Researcher: The target is the serine/threonine-protein kinase BtrW from Tropicibacter, or possibly one domain of it. Its site combines helices bearing acidic and hydrophobic side chains with neighbouring loops. Our first reference is a 67-residue minibinder that lays two helices against it.

Target: MKAEQHGDGSITIRCVLSSTAEDVRAALAGINDLLIKHGRPPGLGDMWELALAEVLNNVVEHAYRDRSDGEIRVDLKFADSCLRARIVDFGAPMPGGVPPCGKMADLDVPTEDLPEGGFGWFLIRSLANRLTYHQCDGANHLTLEIPLQCEDNSA

Starting binder: MSRRSRSREYREELIEMLERFARQAEIIIGRIERRSDGKSERSRRRKERLERYIRLMRRSLRRLRAQ

Structure prediction before any mutation:
């Protein structure tokens, strides 16, 4: 895992992980540690971690399914107001060539009618300002932008 | 609308959204626990993932509310 702090105060983080839930957790923990080390505490209630966790877990489960040796490349840029993330995998592409829309949970429905699928994508789309996906040269590229600030970013 | 006023409104919307997601995650966990295969390795891993999401959401809620 490599981190670089730039003159404008932004931090870029690059890492490569295997397609396991354990490696996803380790990567997220490492990212948090690097942000603290570089004096950039997580902003806006750590929403970036929620969104990244669900994105990475979906790559593990969807693109690689039962494979634990799939490669996942993560490129992050933490700027003042947002995180821009690029996730690259070499597994199965998303059906239909787009991320699922997901489904808003209707909390007034009986428990048995609540969808178990789509919860994560609805969460990701609710947290992200931008979400794009395309497949190129046997690689799946997912890019998302997640807000870090509500206007007040100074101590 | 002032900058402080917009930030407060956005923060309140995030709080409401996270509360709804946390409730749904708890309901899904309960559904998994009641299923006939609720103790399977797949069900266990799914439950653990949702529990981690709930912890992250609750931490986010505490920080947003403390402002």
């Amino acid at each position: 895992m490599k981190a670089e702090q730039h003159g404008d105060g932004s931090i870029t983080i690059r890492c490569v992980l295997s397609s396991t839930a354990e490696d996803v957790r380790a990567a997220l923990a490492g990212i948090n540690d690097l942000l603290i080390k570089h004096g950039r505490p997580p902003g806006l209630g750590d929403m970036w971690e929620l969104a990244l966790a669900e994105v990475l877990n979906n790559v593990v489960e969807h693109a690689y399914r039962d494979r634990s040796d799939g490669e996942i490349r993560v490129d992050l840029k933490f700027a003042d107001s947002c995180l821009r993330a690029r996730i690259v995998d070499f597994g199965a592409p998303m059906p239909g060539g787009v991320p699922p829309c997901g489904k808003m949970a209707d909390l007034d429905v009986p428990t048995e009618d609540l969808p178990e699928g789509g919860f994560g994508w609805f969460l990701i789309r609710s947290l992200a300002n931008r979400l794009t996906y395309h497949q190129c040269d046997g690689a799946n590229h997912l890019t998302l932008e997640i807000p870090l600030q509500c206007e007040d970013n100074s101590a | 609308m002032s900058r402080r006023s917009r930030s407060r409104e956005y923060r309140e919307e995030l709080i409401e959204m996270l509360e709804r997601f946390a409730r749904q995650a708890e309901i899904i966990i309960g559904r998994i626990e009641r299923r006939s295969d609720g103790k399977s390795e797949r069900s266990r891993r799914r439950k653990e993932r949702l529990e981690r999401y709930i912890r992250l959401m609750r931490r986010s809620l505490r920080r947003l509310r403390a402002q």

Modeller: All structures and binding changes here come from a model's assessment of each interface, so they are computed, not measured.

Researcher: What is the net effect of the binder mutations I27→R/R59→K?

Modeller: A predicted loss in binding. On helix 1, R27 adds hydrogen bonds to target V109 and T111. On helix 2, the shorter K59 keeps the salt bridge to target E49 but loses the one to D46, which may offset that.

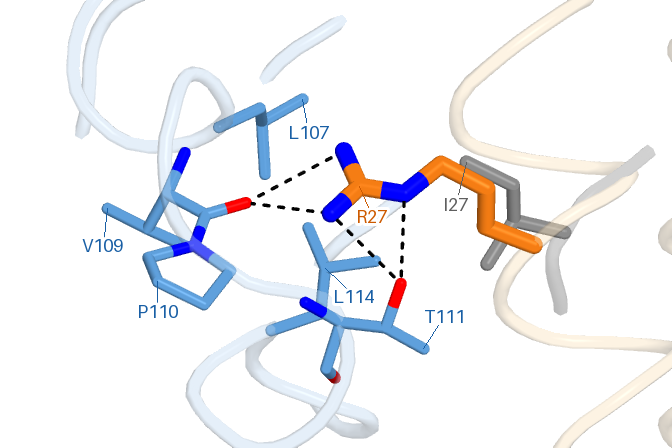
I27→R near target V109, T111 and L114, with the old side chain gray, the new one orange and target residues blue. Each close-up shows one of several predicted models, with close polar atoms joined by dashes; the discussion ignores those that don't recur across predictions.

Researcher: Is M17→F/I27→R enhancing, neutral or detrimental?

Modeller: Detrimental, the model predicts. On helix 1, F17 extends methionine's contact with target S126 to M104, F122 and L123. However, position 27 gives up its packing on target L114, and the arginine finds no stable partner.

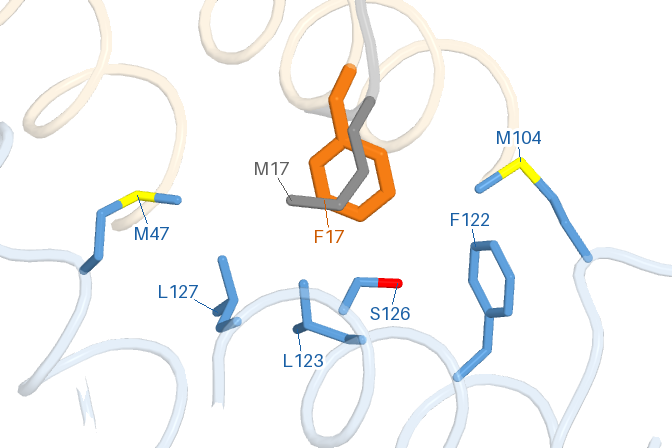
M17→F near target M104, F122, L123 and S126.

Researcher: How does L18→D/F21→Y/R34→E affect complex formation?

Modeller: It is predicted to be strongly disfavoured, with no reliable binding mode. All three lie on helix 1, where L18 contacted target M47, F21 met F119, F122 and L123, and R34 only grazed T111. Putting a charge and a hydroxyl against hydrophobic surface is plausibly costly.

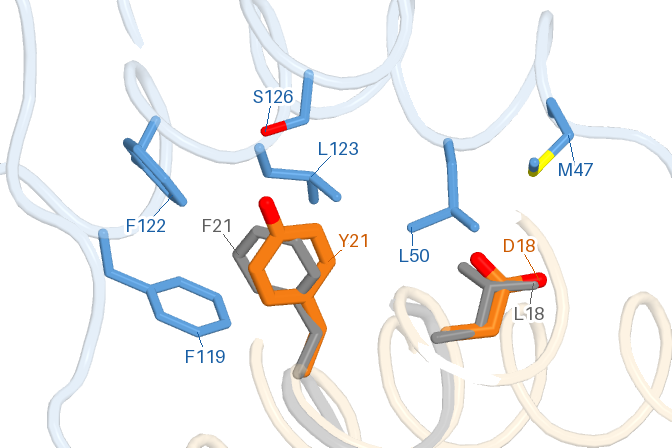
L18→D and F21→Y laid onto the earlier pose, near target M47, F119 and L123.

Researcher: What is the net effect of I27→R/L64→Y?

Modeller: A loss is expected. L64, late in helix 2, only brushed target L44. The mutant's placement is too uncertain for contacts to explain the result.

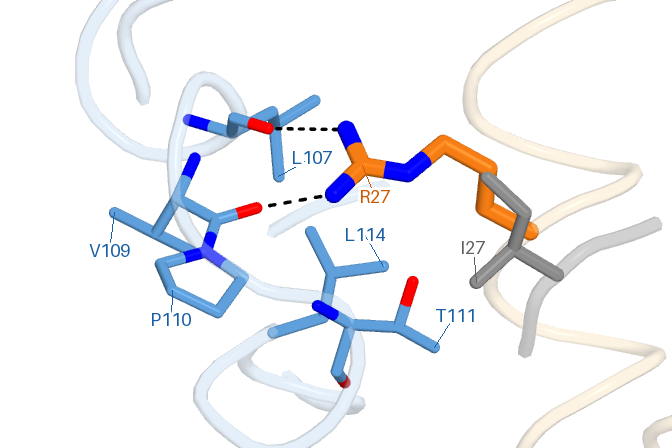
I27→R near target V109, T111 and L114.

Researcher: How would you classify I27→L/R49→K?

Modeller: As detrimental to predicted affinity. L27 makes weaker contact with target L114 than isoleucine did. On helix 2, K49 keeps the salt bridge to target E61 and adds one to E54, but leaves N57. Lost packing may outweigh the extra charge pair.

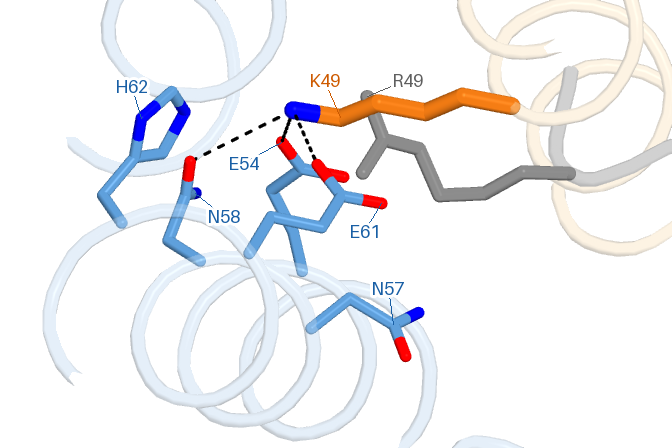
R49→K near target E54, N57 and E61.

Researcher: And complex formation with Y10→F/I27→R/R52→F?

Modeller: It is predicted to be favoured, making this the new reference. F10 on helix 1 retains tyrosine's contacts with target L44 and C150, and R27 hydrogen-bonds to V109 and T111. On helix 2, F52 replaces a positive charge beside target R25 and packs against both R25 and L28. Relieving that repulsion is a plausible cause, though no mutant isolates it.

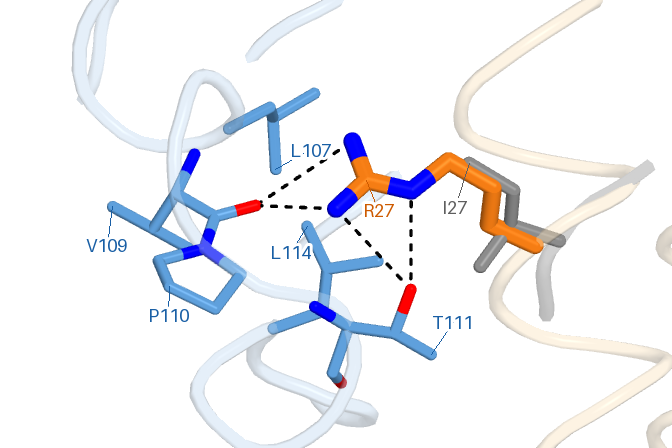
I27→R near target V109, T111 and L114.

Researcher: What does I28→R/L56→K do overall?

Modeller: It brings a large predicted loss, and no dependable pose. I28 on helix 1 rested against target L114 and F119, and L56 on helix 2 against E49 and L50. Charged replacements probably suit those hydrophobic contacts poorly.

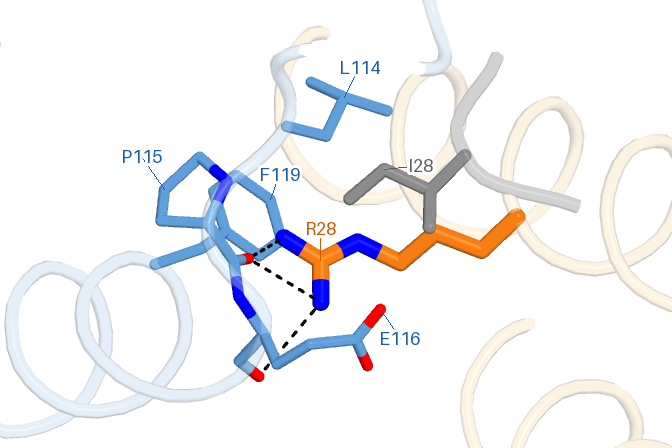
I28→R near target L114 and F119.

Researcher: Which class does F21→I/R27→I fall into?

Modeller: Neutral, by prediction, so the reference stays. I21 touches only target M104 and F119, while binder M17 picks up F122 and L123, perhaps compensating for the missing ring. I27 trades arginine's hydrogen bonds for packing on target L107.

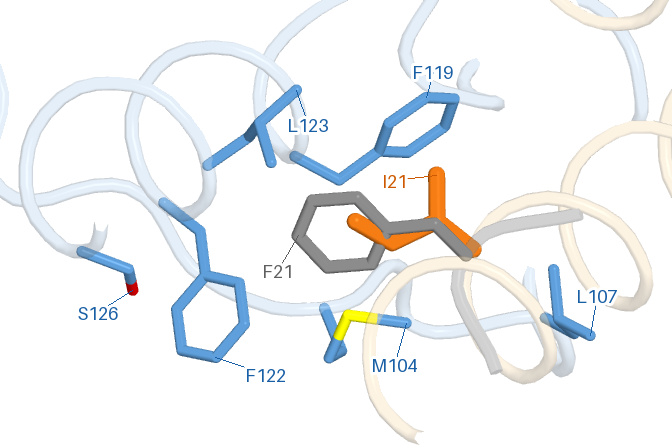
F21→I near target M104, F119, F122 and L123.

Researcher: Does F21→S/R63→K alter complex formation?

Modeller: The model favours it, and this becomes the reference. Serine reduces position 21's broad contacts to target F119 alone, while binder M17 gains F122 and Q24 hydrogen-bonds to the target's P115 backbone. K63 on helix 2 preserves the salt bridge to target D46 and adds packing on G45. A smaller residue may let helix 1 settle differently, but either mutation could be responsible.

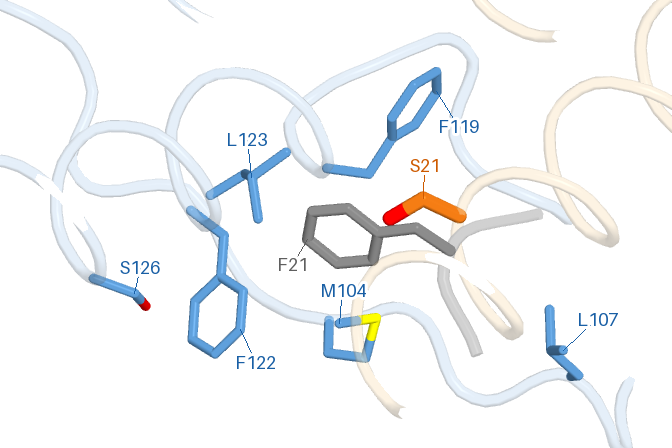
F21→S near target F119, F122 and L123.

Researcher: What is the net effect of I28→L/R42→K/M57→I?

Modeller: Essentially none is predicted. L28 keeps isoleucine's contact with target E116 and adds L114. On helix 2, position 42 has no lasting partner either way, and I57 meets target L50 as methionine did. These conservative swaps are not carried forward.

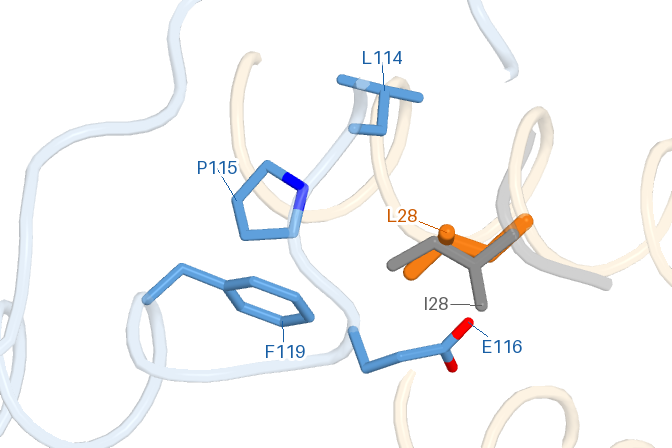
I28→L near target L114 and E116.

Researcher: Is M1→L/M17→F enhancing, neutral or detrimental?

Modeller: Detrimental in the model. The binder's first residue stays clear of the target. F17 gains target F119 but loses M104 and S126, while binder R20 and R23 lose their hold on the target's M104–L107 stretch. The ring may shift its neighbours here.

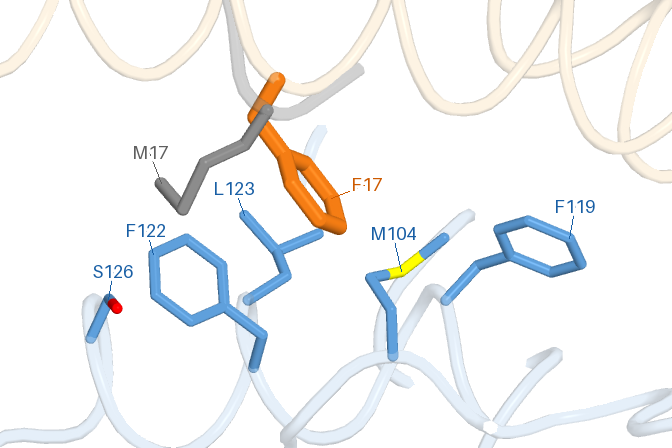
M17→F near target M104, F119, F122 and S126.

Researcher: How does complex formation respond to R3→K/R49→E?

Modeller: It is expected to be strongly disfavoured, leaving no trustworthy pose. R3, early in helix 1, touched target A155 and stays positive as lysine. R49 formed a salt bridge with target E61, so reversing its charge probably turns attraction into repulsion.

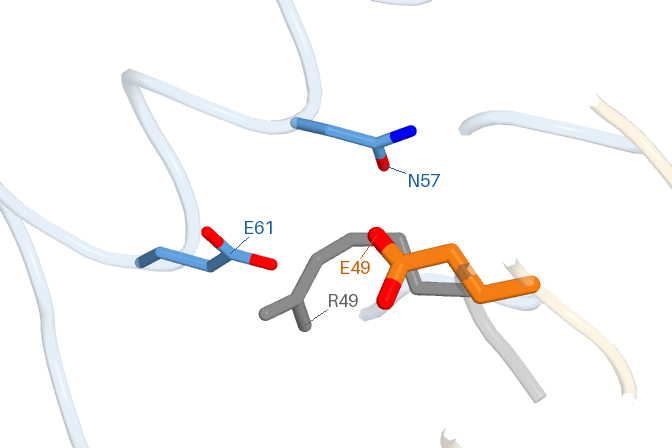
R49→E near target N57 and E61.

Researcher: Is there a net change with I28→L/R31→G?

Modeller: No appreciable one is predicted, and the reference stands. L28 contacts target L114 instead of E116. On helix 1, glycine removes R31's salt bridge to target E116 and its backbone hydrogen bonds to T111, E112 and L114. Those exposed loop interactions may contribute little.

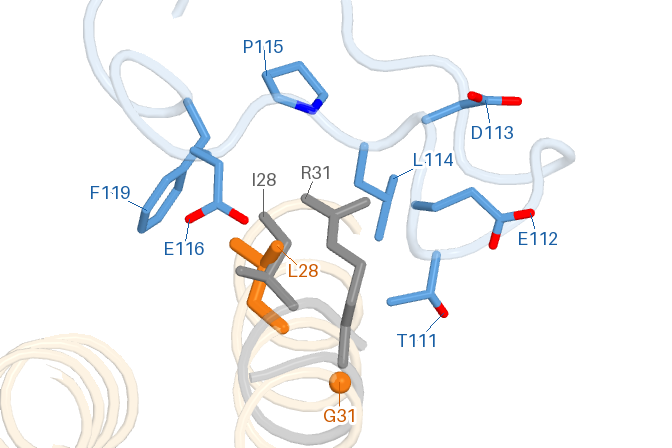
I28→L and R31→G near target T111, E112, L114 and E116.

Researcher: How would you classify R46→Y/Y53→S?

Modeller: As enhancing, by prediction, so it takes over as the reference. Both lie on helix 2. Y46 gives up the salt bridge to target E116 and only grazes E61 and F119. S53 sheds tyrosine's packing but keeps the hydrogen bond to target E54. Binder R49 now also reaches target E54 and N58, perhaps using the freed space.

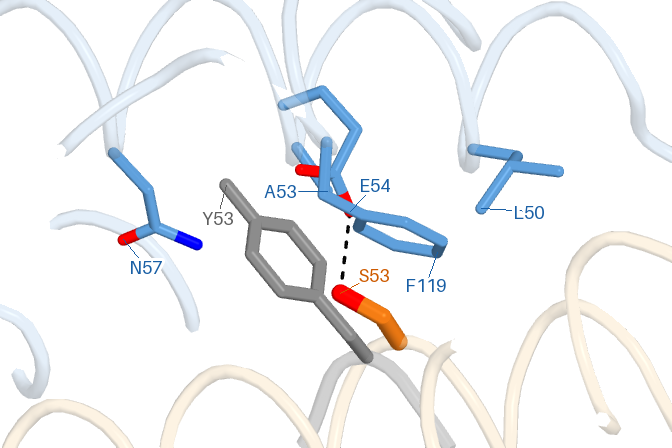
Y53→S near target A53, E54 and N57.

Researcher: What happens to complex formation with R31→G/R59→K?

Modeller: It is predicted to be largely unaffected, so neither is kept. G31 loses the packing on target T111 and E112, again at no evident cost. This time K59 holds both of arginine's salt bridges, to target D46 and E49.

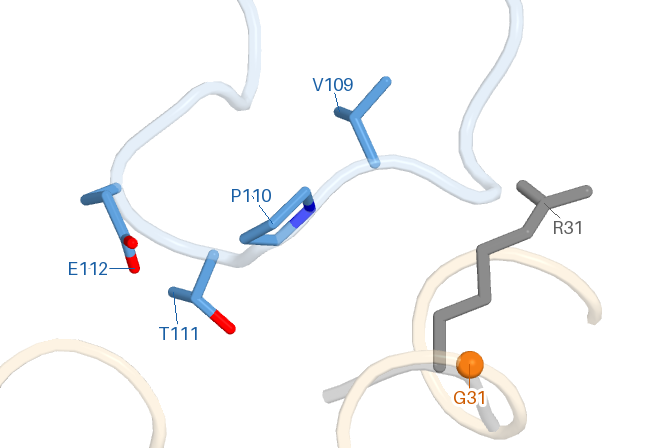
R31→G near target T111 and E112.

Researcher: What is the net effect of R11→N/R27→V?

Modeller: A modelled loss in binding. Position 11 on helix 1 hardly meets the target with either side chain. V27 packs against target L107 but cannot supply arginine's hydrogen bond to its backbone. That may matter here, although isoleucine was tolerated in an earlier mutant.

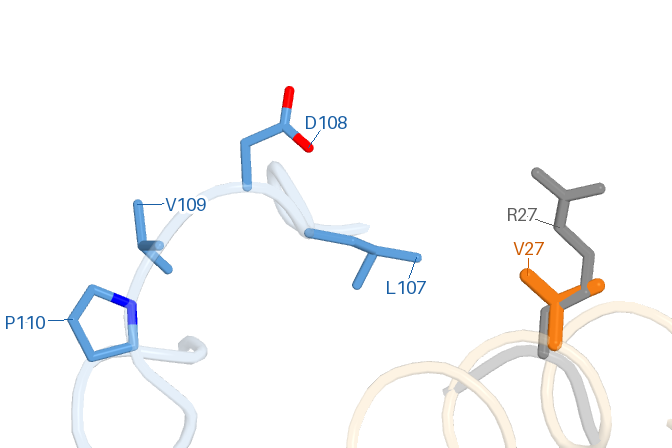
R27→V near target L107.

Researcher: Where does M17→F/E41→A fall?

Modeller: It is predicted to be neutral, and is not adopted. F17 keeps methionine's contacts with target F122, S126 and L127 and adds L123, while binder S21 and M57 lose F119, a possible trade-off. Position 41 on helix 2 has no steady partner before or after.

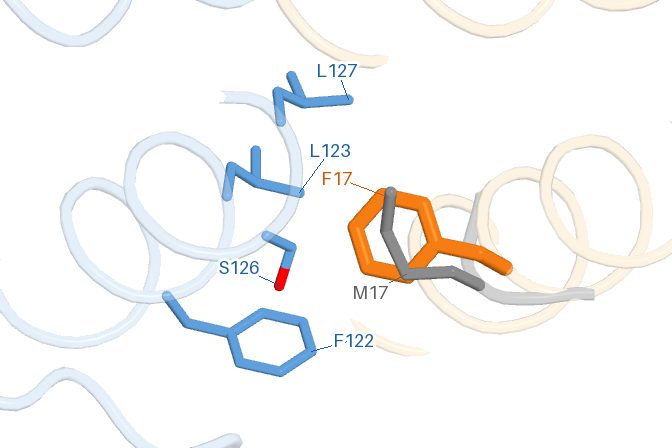
M17→F near target F122, L123, S126 and L127.

Researcher: Which design is best overall?

Modeller: The one carrying Y10→F/F21→S/I27→R/R46→Y/R52→F/Y53→S/R63→K. Its predicted binding is far better than the starting binder's, and its interface is modelled with confidence.

Final binder: MSRRSRSREFREELIEMLERSARQAERIIGRIERRSDGKSERSRRYKERLEFSIRLMRRSLRKLRAQ

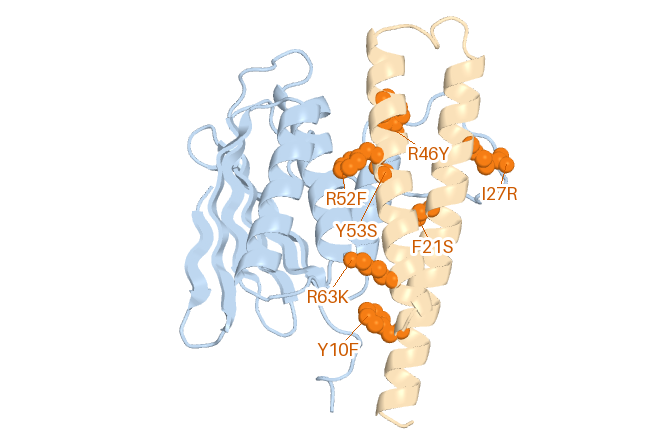
The final complex, with the target pale blue, the binder pale orange and side chains that differ from the start as orange spheres.

Researcher: What does this target want from a binder?

Modeller: The predictions favour hydrophobic contacts alongside well-placed positive charges. Binder F10, L14 and L64 cover target L44, M17 meets F122 and L127, I28 meets L114 and F119, and L56 and M57 cover L50. Binder R49 pairs with target E54 and E61, while R59 and K63 serve the D46 and E49 patch.

They also favour an uncharged ring at binder position 52, beside target R25, and serines at 21 and 53, though each came with other mutations. Arginine at 27 can hydrogen-bond to the target loop but appears in both gains and losses, and R31 seems dispensable.

The changes to avoid, judging from combined mutants, are an acid at binder position 49 and charges at hydrophobic positions 18, 28 and 56. Phenylalanine at 17 never accompanies a predicted gain, even when it touches more of the target.